Side-chain substitutions in a minibinder against an S4 domain protein

The target is an RNA-binding S4 domain-containing protein, or possibly one domain of it, from a candidate division Zixibacteria bacterium.

Target sequence: MRIDDYLSTVFLIKRRTVAKDWIQAGKVRLNGGRTKPGHDVNAGDLIEIYYKNHKLKVEVLEVPGKSIPKAQAENYYKPIEDLEV

Starting binder, 93 residues: QQHQQRLNASARTRRTIRRAIREIAALVEAGDLAAAEAAAQRYIDEIMDEDEAGHELGVKARVLRQRYSEPSSLERYLRLLLPLLRDALRRSQ

In silico complex, binder last:
Amino acid sequence: MRIDDYLSTVFLIKRRTVAKDWIQAGKVRLNGGRTKPGHDVNAGDLIEIYYKNHKLKVEVLEVPGKSIPKAQAENYYKPIEDLEV
Amino acid sequence: QQHQQRLNASARTRRTIRRAIREIAALVEAGDLAAAEAAAQRYIDEIMDEDEAGHELGVKARVLRQRYSEPSSLERYLRLLLPLLRDALRRSQ
């Protein structure tokens, strides 16, 4: 699954188009580096997201096959770090 | 452009946050922690659907819940959630 699709599917970023824009702007890191919207995500990957007021780092636990309910989102990632900015 | 992306929860989102604070705080004060948690989950899901500021707040609230997910931590989660929501409301003004 593409990282732009993953981030929206697990509700870490509101929409896929917003995820694409953020990735291209360098607000999303994959395994410590810049990435592209079309880069595939795998279990064990580390994703850093630079929100306006905080930075979140998550470990990918599972890649969903399709859309999921919001209540299940936390099954797909584990927060590693959540820092105020 | 960045100004709009960084700024304020909509009037609708601010109203939802105010309702969330009021209901959750009342239930915590009454000692009904299960009802307070259910209300928190419902309001967080609603807030996440409203706008970008609400979505970011909802992610932060979900991360807090995962951190304090054990049953013995429920009251601590709720007592940390309330200041989180109050701060978000303050920043949106």

The target's site includes a loop running from Phe11 to Arg15, a region around Tyr51 and His54, and a stretch from Lys70 to Glu84. All structures and binding effects here are computed, and would need confirming by experiment. Each trial modifies the current lead, initially the starting binder.

Problem 1. Binder Asp45, in helix 2, grazes target Lys70, while binder Ser73 makes no lasting contact. Does Asp45Phe/Ser73Glu reduce the binder's hold on the target?

Solution. No, the predicted hold becomes firmer, and this variant becomes the current lead. Phe45 packs against target Lys70 and Ala71, while Glu73 makes no lasting contact. The ring plausibly covers nonpolar surface, though this trial alone cannot separate the substitutions.

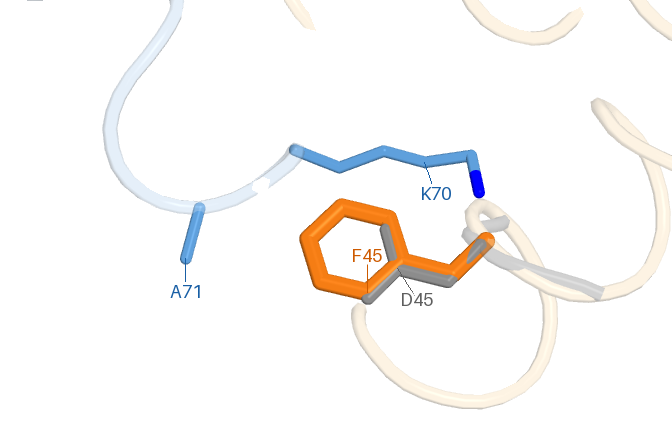
Asp45Phe beside target Lys70 and Ala71, with the old side chain gray, the new one orange and target residues blue. These views use one predicted model apiece and draw its polar contacts as dashes; the description keeps to bonds found in a majority of the models.

Problem 2. Binder Gln66, in helix 3, lies against target Glu74 and Pro79 and hydrogen-bonds to the backbone of target Tyr77. Tighter or looser binding after Gln66Glu?

Solution. Much looser, by prediction. Glu66 still touches Pro79, but loses the hydrogen bond and brings a negative charge near Glu74, which probably repels it. The current lead stays.

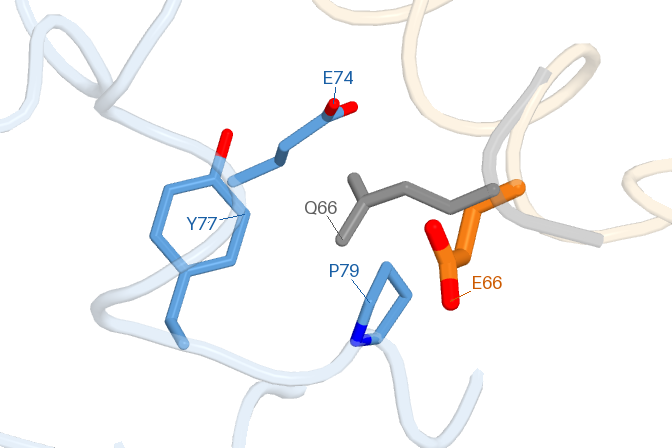
Gln66Glu with target Glu74, Tyr77 and Pro79.

Problem 3. Binder His55, in helix 3, rests on target Phe11, Ile13 and Lys14 and hydrogen-bonds to the Phe11 backbone. Does His55Phe favour binding or disfavour it?

Solution. The prediction favours it, and Phe55 joins the current lead. The hydrogen bond goes, but the ring keeps its packing and adds target Leu12, while binder Met48 gains a backbone hydrogen bond with target Lys14. A nonpolar ring seems to suit this largely hydrophobic loop.

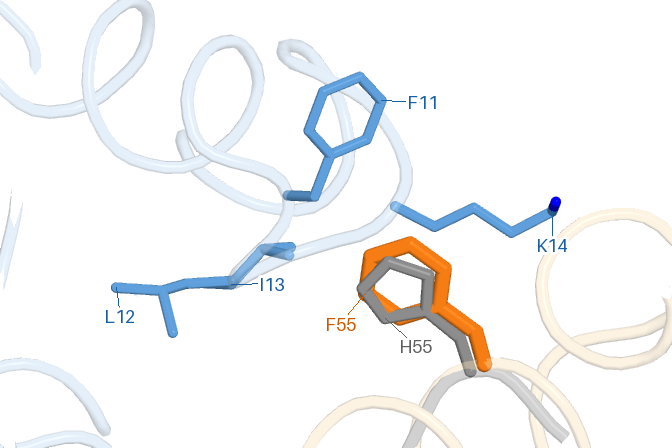
His55Phe with target Phe11, Leu12, Ile13 and Lys14.

Problem 4. Binder Phe55 now lies along the target loop from Phe11 to Lys14. Is Phe55Tyr tolerated without loss of affinity?

Solution. No, much predicted affinity is lost, so Phe55 stays. Tyr55 hydrogen-bonds to the Phe11 backbone but loses Leu12. Binder Met48 and Glu52 also let go of Lys14, and Glu52 loses its salt bridge to target Arg15. Accommodating the hydroxyl may shift the ring and its neighbours.

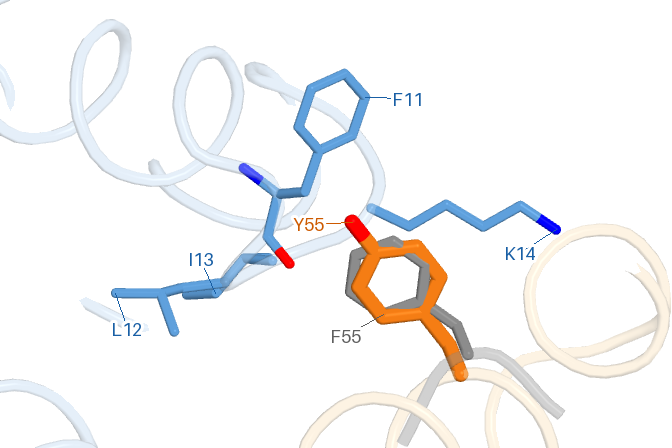
Phe55Tyr with target Phe11, Leu12, Ile13 and Lys14.

Problem 5. Binder Glu56, in helix 3, packs against target Tyr51. Does Glu56Phe weaken the hold on the target?

Solution. No, the modelled hold is essentially unaffected, and Glu56 is kept. Phe56 touches both Tyr51 and target His54, so extra contact does not automatically bring a gain.

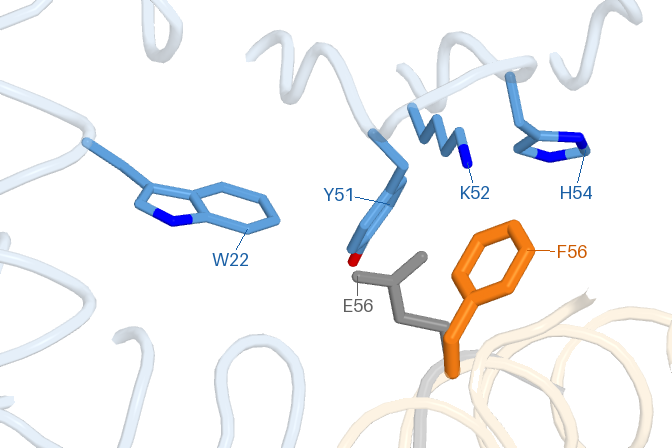
Glu56Phe with target Trp22, Tyr51, Lys52 and His54.

Problem 6. Binder Phe55 covers target Phe11, Leu12, Ile13 and Lys14. Tighter or looser binding after Phe55Ile?

Solution. Far looser, as computed, and Phe55 remains. The variant has no reliable modelled placement, so its contacts cannot be read. A shorter, branched side chain may be unable to replace the flat ring.

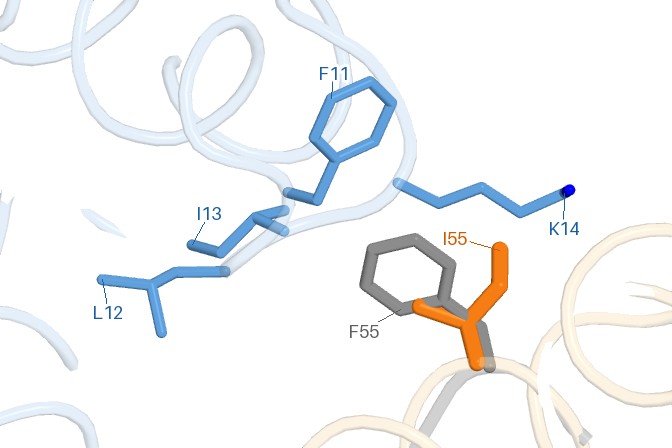
Phe55Ile, laid onto the earlier design's pose, with target Phe11, Leu12, Ile13 and Lys14.

Problem 7. Binder Phe45 sits against target Lys70 and Ala71. Does Phe45Asp, with binder Glu73 left in place, favour binding or disfavour it?

Solution. The prediction disfavours it, so Phe45 stays. Asp45 touches Lys70 but loses Ala71. This reversal isolates position 45 and suggests that nonpolar coverage is worth more here than a charge opposite to the lysine's.

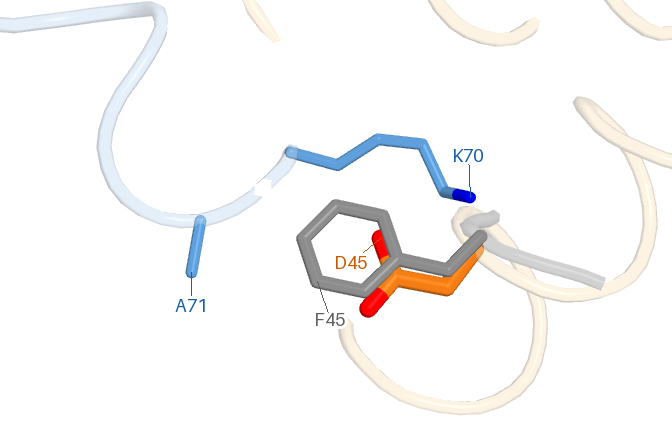
Phe45Asp with target Lys70 and Ala71.

Problem 8. Binder Gln66 touches target Glu74 and Pro79 and hydrogen-bonds to the target Tyr77 backbone. Is Gln66Met tolerated without loss of affinity?

Solution. Yes, and predicted affinity even improves, so Met66 enters the current lead. It gives up the hydrogen bond but packs against Glu74, Tyr77 and Pro79, while binder Arg62 gains contact with target Ala73. A flexible, uncharged chain probably fits these rings without the repulsion that glutamate brings.

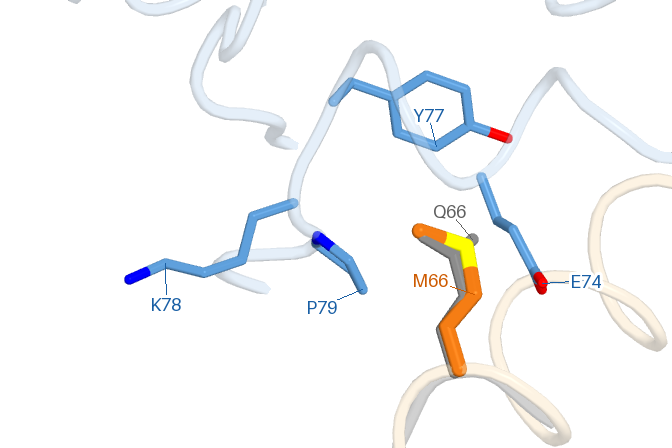
Gln66Met with target Glu74, Tyr77, Lys78 and Pro79.

Problem 9. Binder Asp49, in helix 2, forms a salt bridge with target Lys70. Does Asp49Leu reduce how well the binder holds on?

Solution. Yes, the computed hold is greatly reduced, and Asp49 is retained. Leu49 packs against Lys70 but cannot pair with its charge, and binder Met48 loses contact with that lysine. The lost salt bridge is the likely cost.

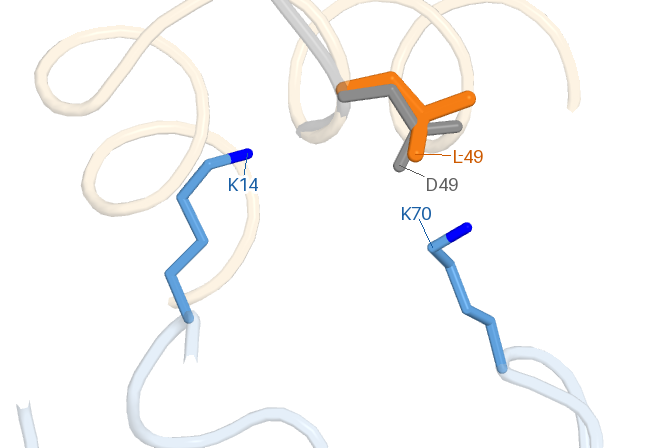
Asp49Leu with target Lys14 and Lys70.

Problem 10. Binder Glu46, in helix 2, and Ser69, in a loop, have no persistent target contacts. Tighter or looser binding after Glu46Ala/Ser69Pro?

Solution. Neither, really, according to the prediction. The new residues do not engage the target either, and the current lead stands.

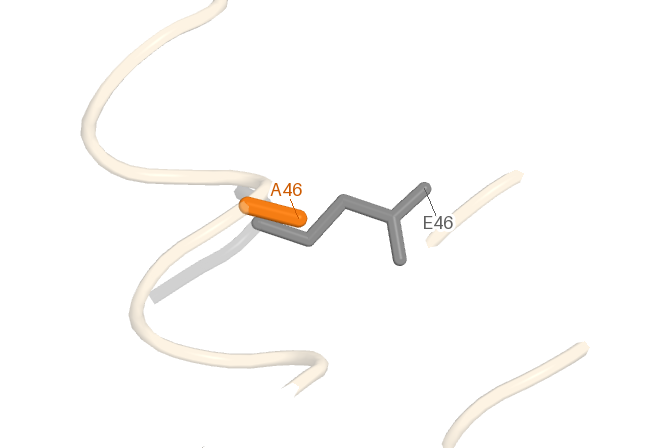
Glu46Ala, with no target residue near enough to draw.

Problem 11. Binder Ile47, in helix 2, has no stable contact with the target. Does Ile47Met favour binding or disfavour it?

Solution. Neither, the model suggests. Met47 also stays clear of the target, and is not adopted.

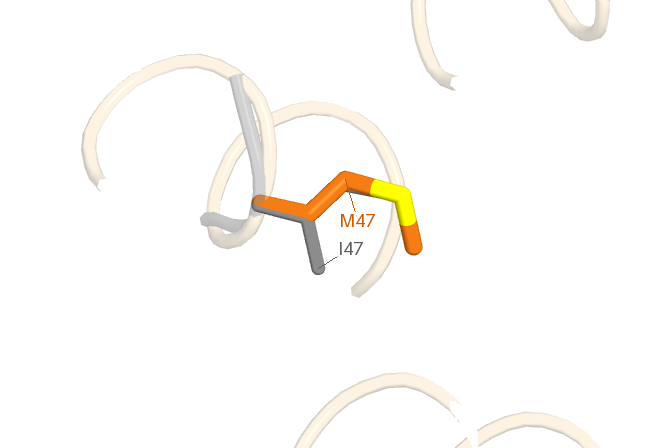
Ile47Met, with no target residue within drawing range.

Problem 12. Binder Arg6, in a loop, shares a backbone hydrogen bond with target Asn53. Is Arg6Gln tolerated without loss of affinity?

Solution. Yes, with predicted affinity about the same. Gln6 makes no lasting contact, so that bond appears dispensable. The current lead keeps Arg6.

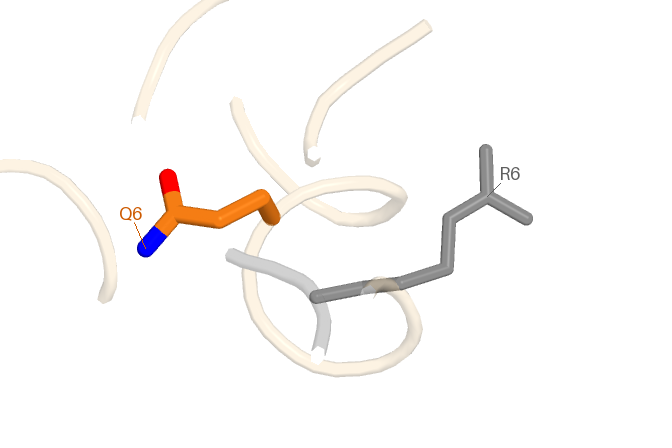
Arg6Gln, with the old binder laid onto the new pose and no target residue near enough to draw.

Problem 13. Binder Phe55 still covers target Phe11 through Lys14, now with Met66 in the binder. Does Phe55Ile weaken the hold in this setting?

Solution. Yes, the predicted hold drops sharply, and Phe55 stays. Ile55 reaches Ile13 and Lys14 but misses Phe11 and Leu12. Despite some new contacts elsewhere, binder Met48 loses its hydrogen bond with Lys14, and Met66 leaves target Tyr77. Hydrophobicity without the ring's reach appears insufficient.

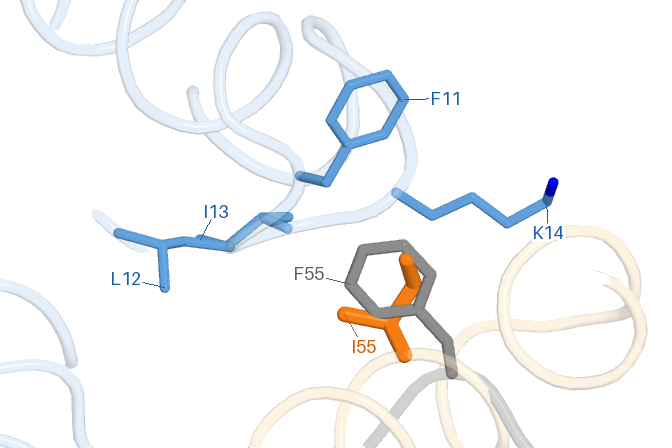
Phe55Ile with target Phe11, Leu12, Ile13 and Lys14.

Problem 14. Binder Ala9, in a loop, and Arg67, in helix 3, make no sustained target contact. Tighter or looser binding after Ala9Leu/Arg67Lys?

Solution. Neither, as modelled. Both replacements remain out of contact, and the pair is set aside.

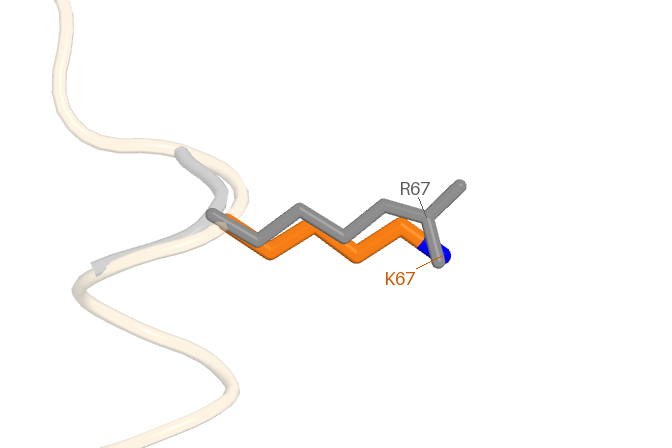
Arg67Lys, with no target residue close enough to show.

Problem 15. Binder Arg65, in helix 3, only brushes target Glu74. Does Arg65Ser favour binding or disfavour it?

Solution. Neither, it seems from the prediction, and Arg65 is kept. Ser65 loses the contact, which was probably too marginal to matter.

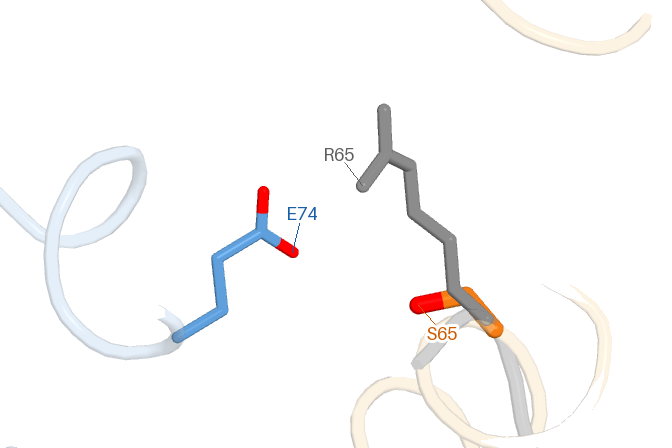
Arg65Ser with target Glu74.

Problem 16. Binder Met48, in helix 2, packs against target Lys70 and shares a backbone hydrogen bond with target Lys14. Is Met48Glu tolerated without loss of affinity?

Solution. No, predicted affinity falls, so Met48 stays. Glu48 keeps the hydrogen bond and trades packing for a salt bridge with Lys70. Since binder Asp49 already pairs with that lysine, another acid may add less than the methionine's packing does.

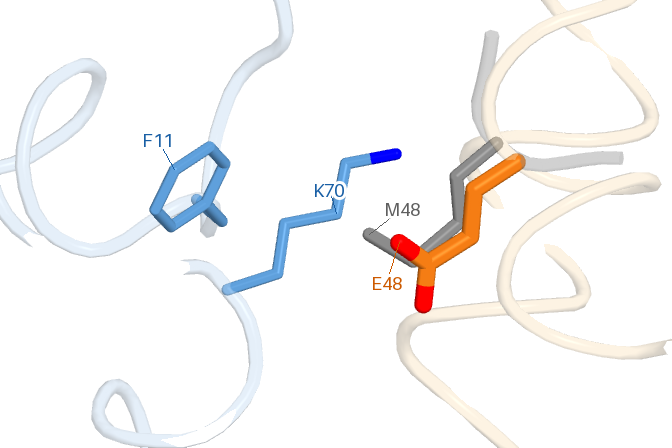
Met48Glu with target Phe11 and Lys70.

The best design overall comes from trial 8 and carries Asp45Phe/His55Phe/Gln66Met/Ser73Glu. Its interface is confidently modelled, and its predicted binding is far better than the starting binder's.

Final binder: QQHQQRLNASARTRRTIRRAIREIAALVEAGDLAAAEAAAQRYIFEIMDEDEAGFELGVKARVLRMRYSEPSELERYLRLLLPLLRDALRRSQ

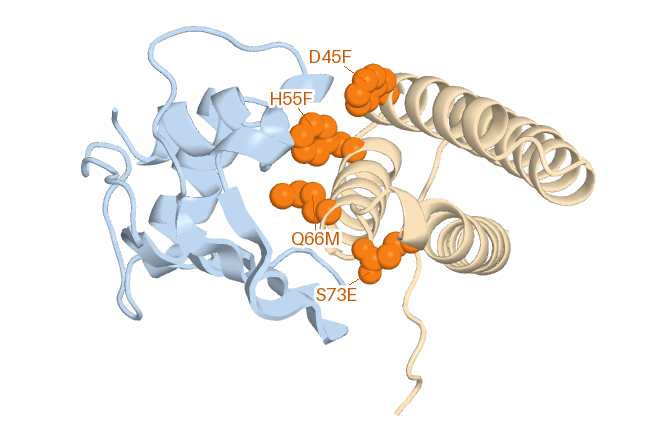
The whole final complex, with the target pale blue, the binder pale orange and side chains that differ from the start as orange spheres.

The predictions favour phenylalanine at binder position 55, across the target's Phe11 to Lys14 loop, and uncharged methionine at 66, against target Glu74, Tyr77 and Pro79. Around target Lys70 they favour nonpolar packing from binder Phe45 and Met48, with Asp49 supplying the opposite charge. Binder Val59 and Val63 add packing, while Glu52 pairs with target Arg15, and Lys60 and Arg91 with target Glu84, though none of these is tested by substitution. The substitutions tried away from the interface make little difference. The predictions argue against tyrosine or isoleucine at 55, acidic residues at 45, 48 or 66, and trading the salt bridge at 49 for a nonpolar contact.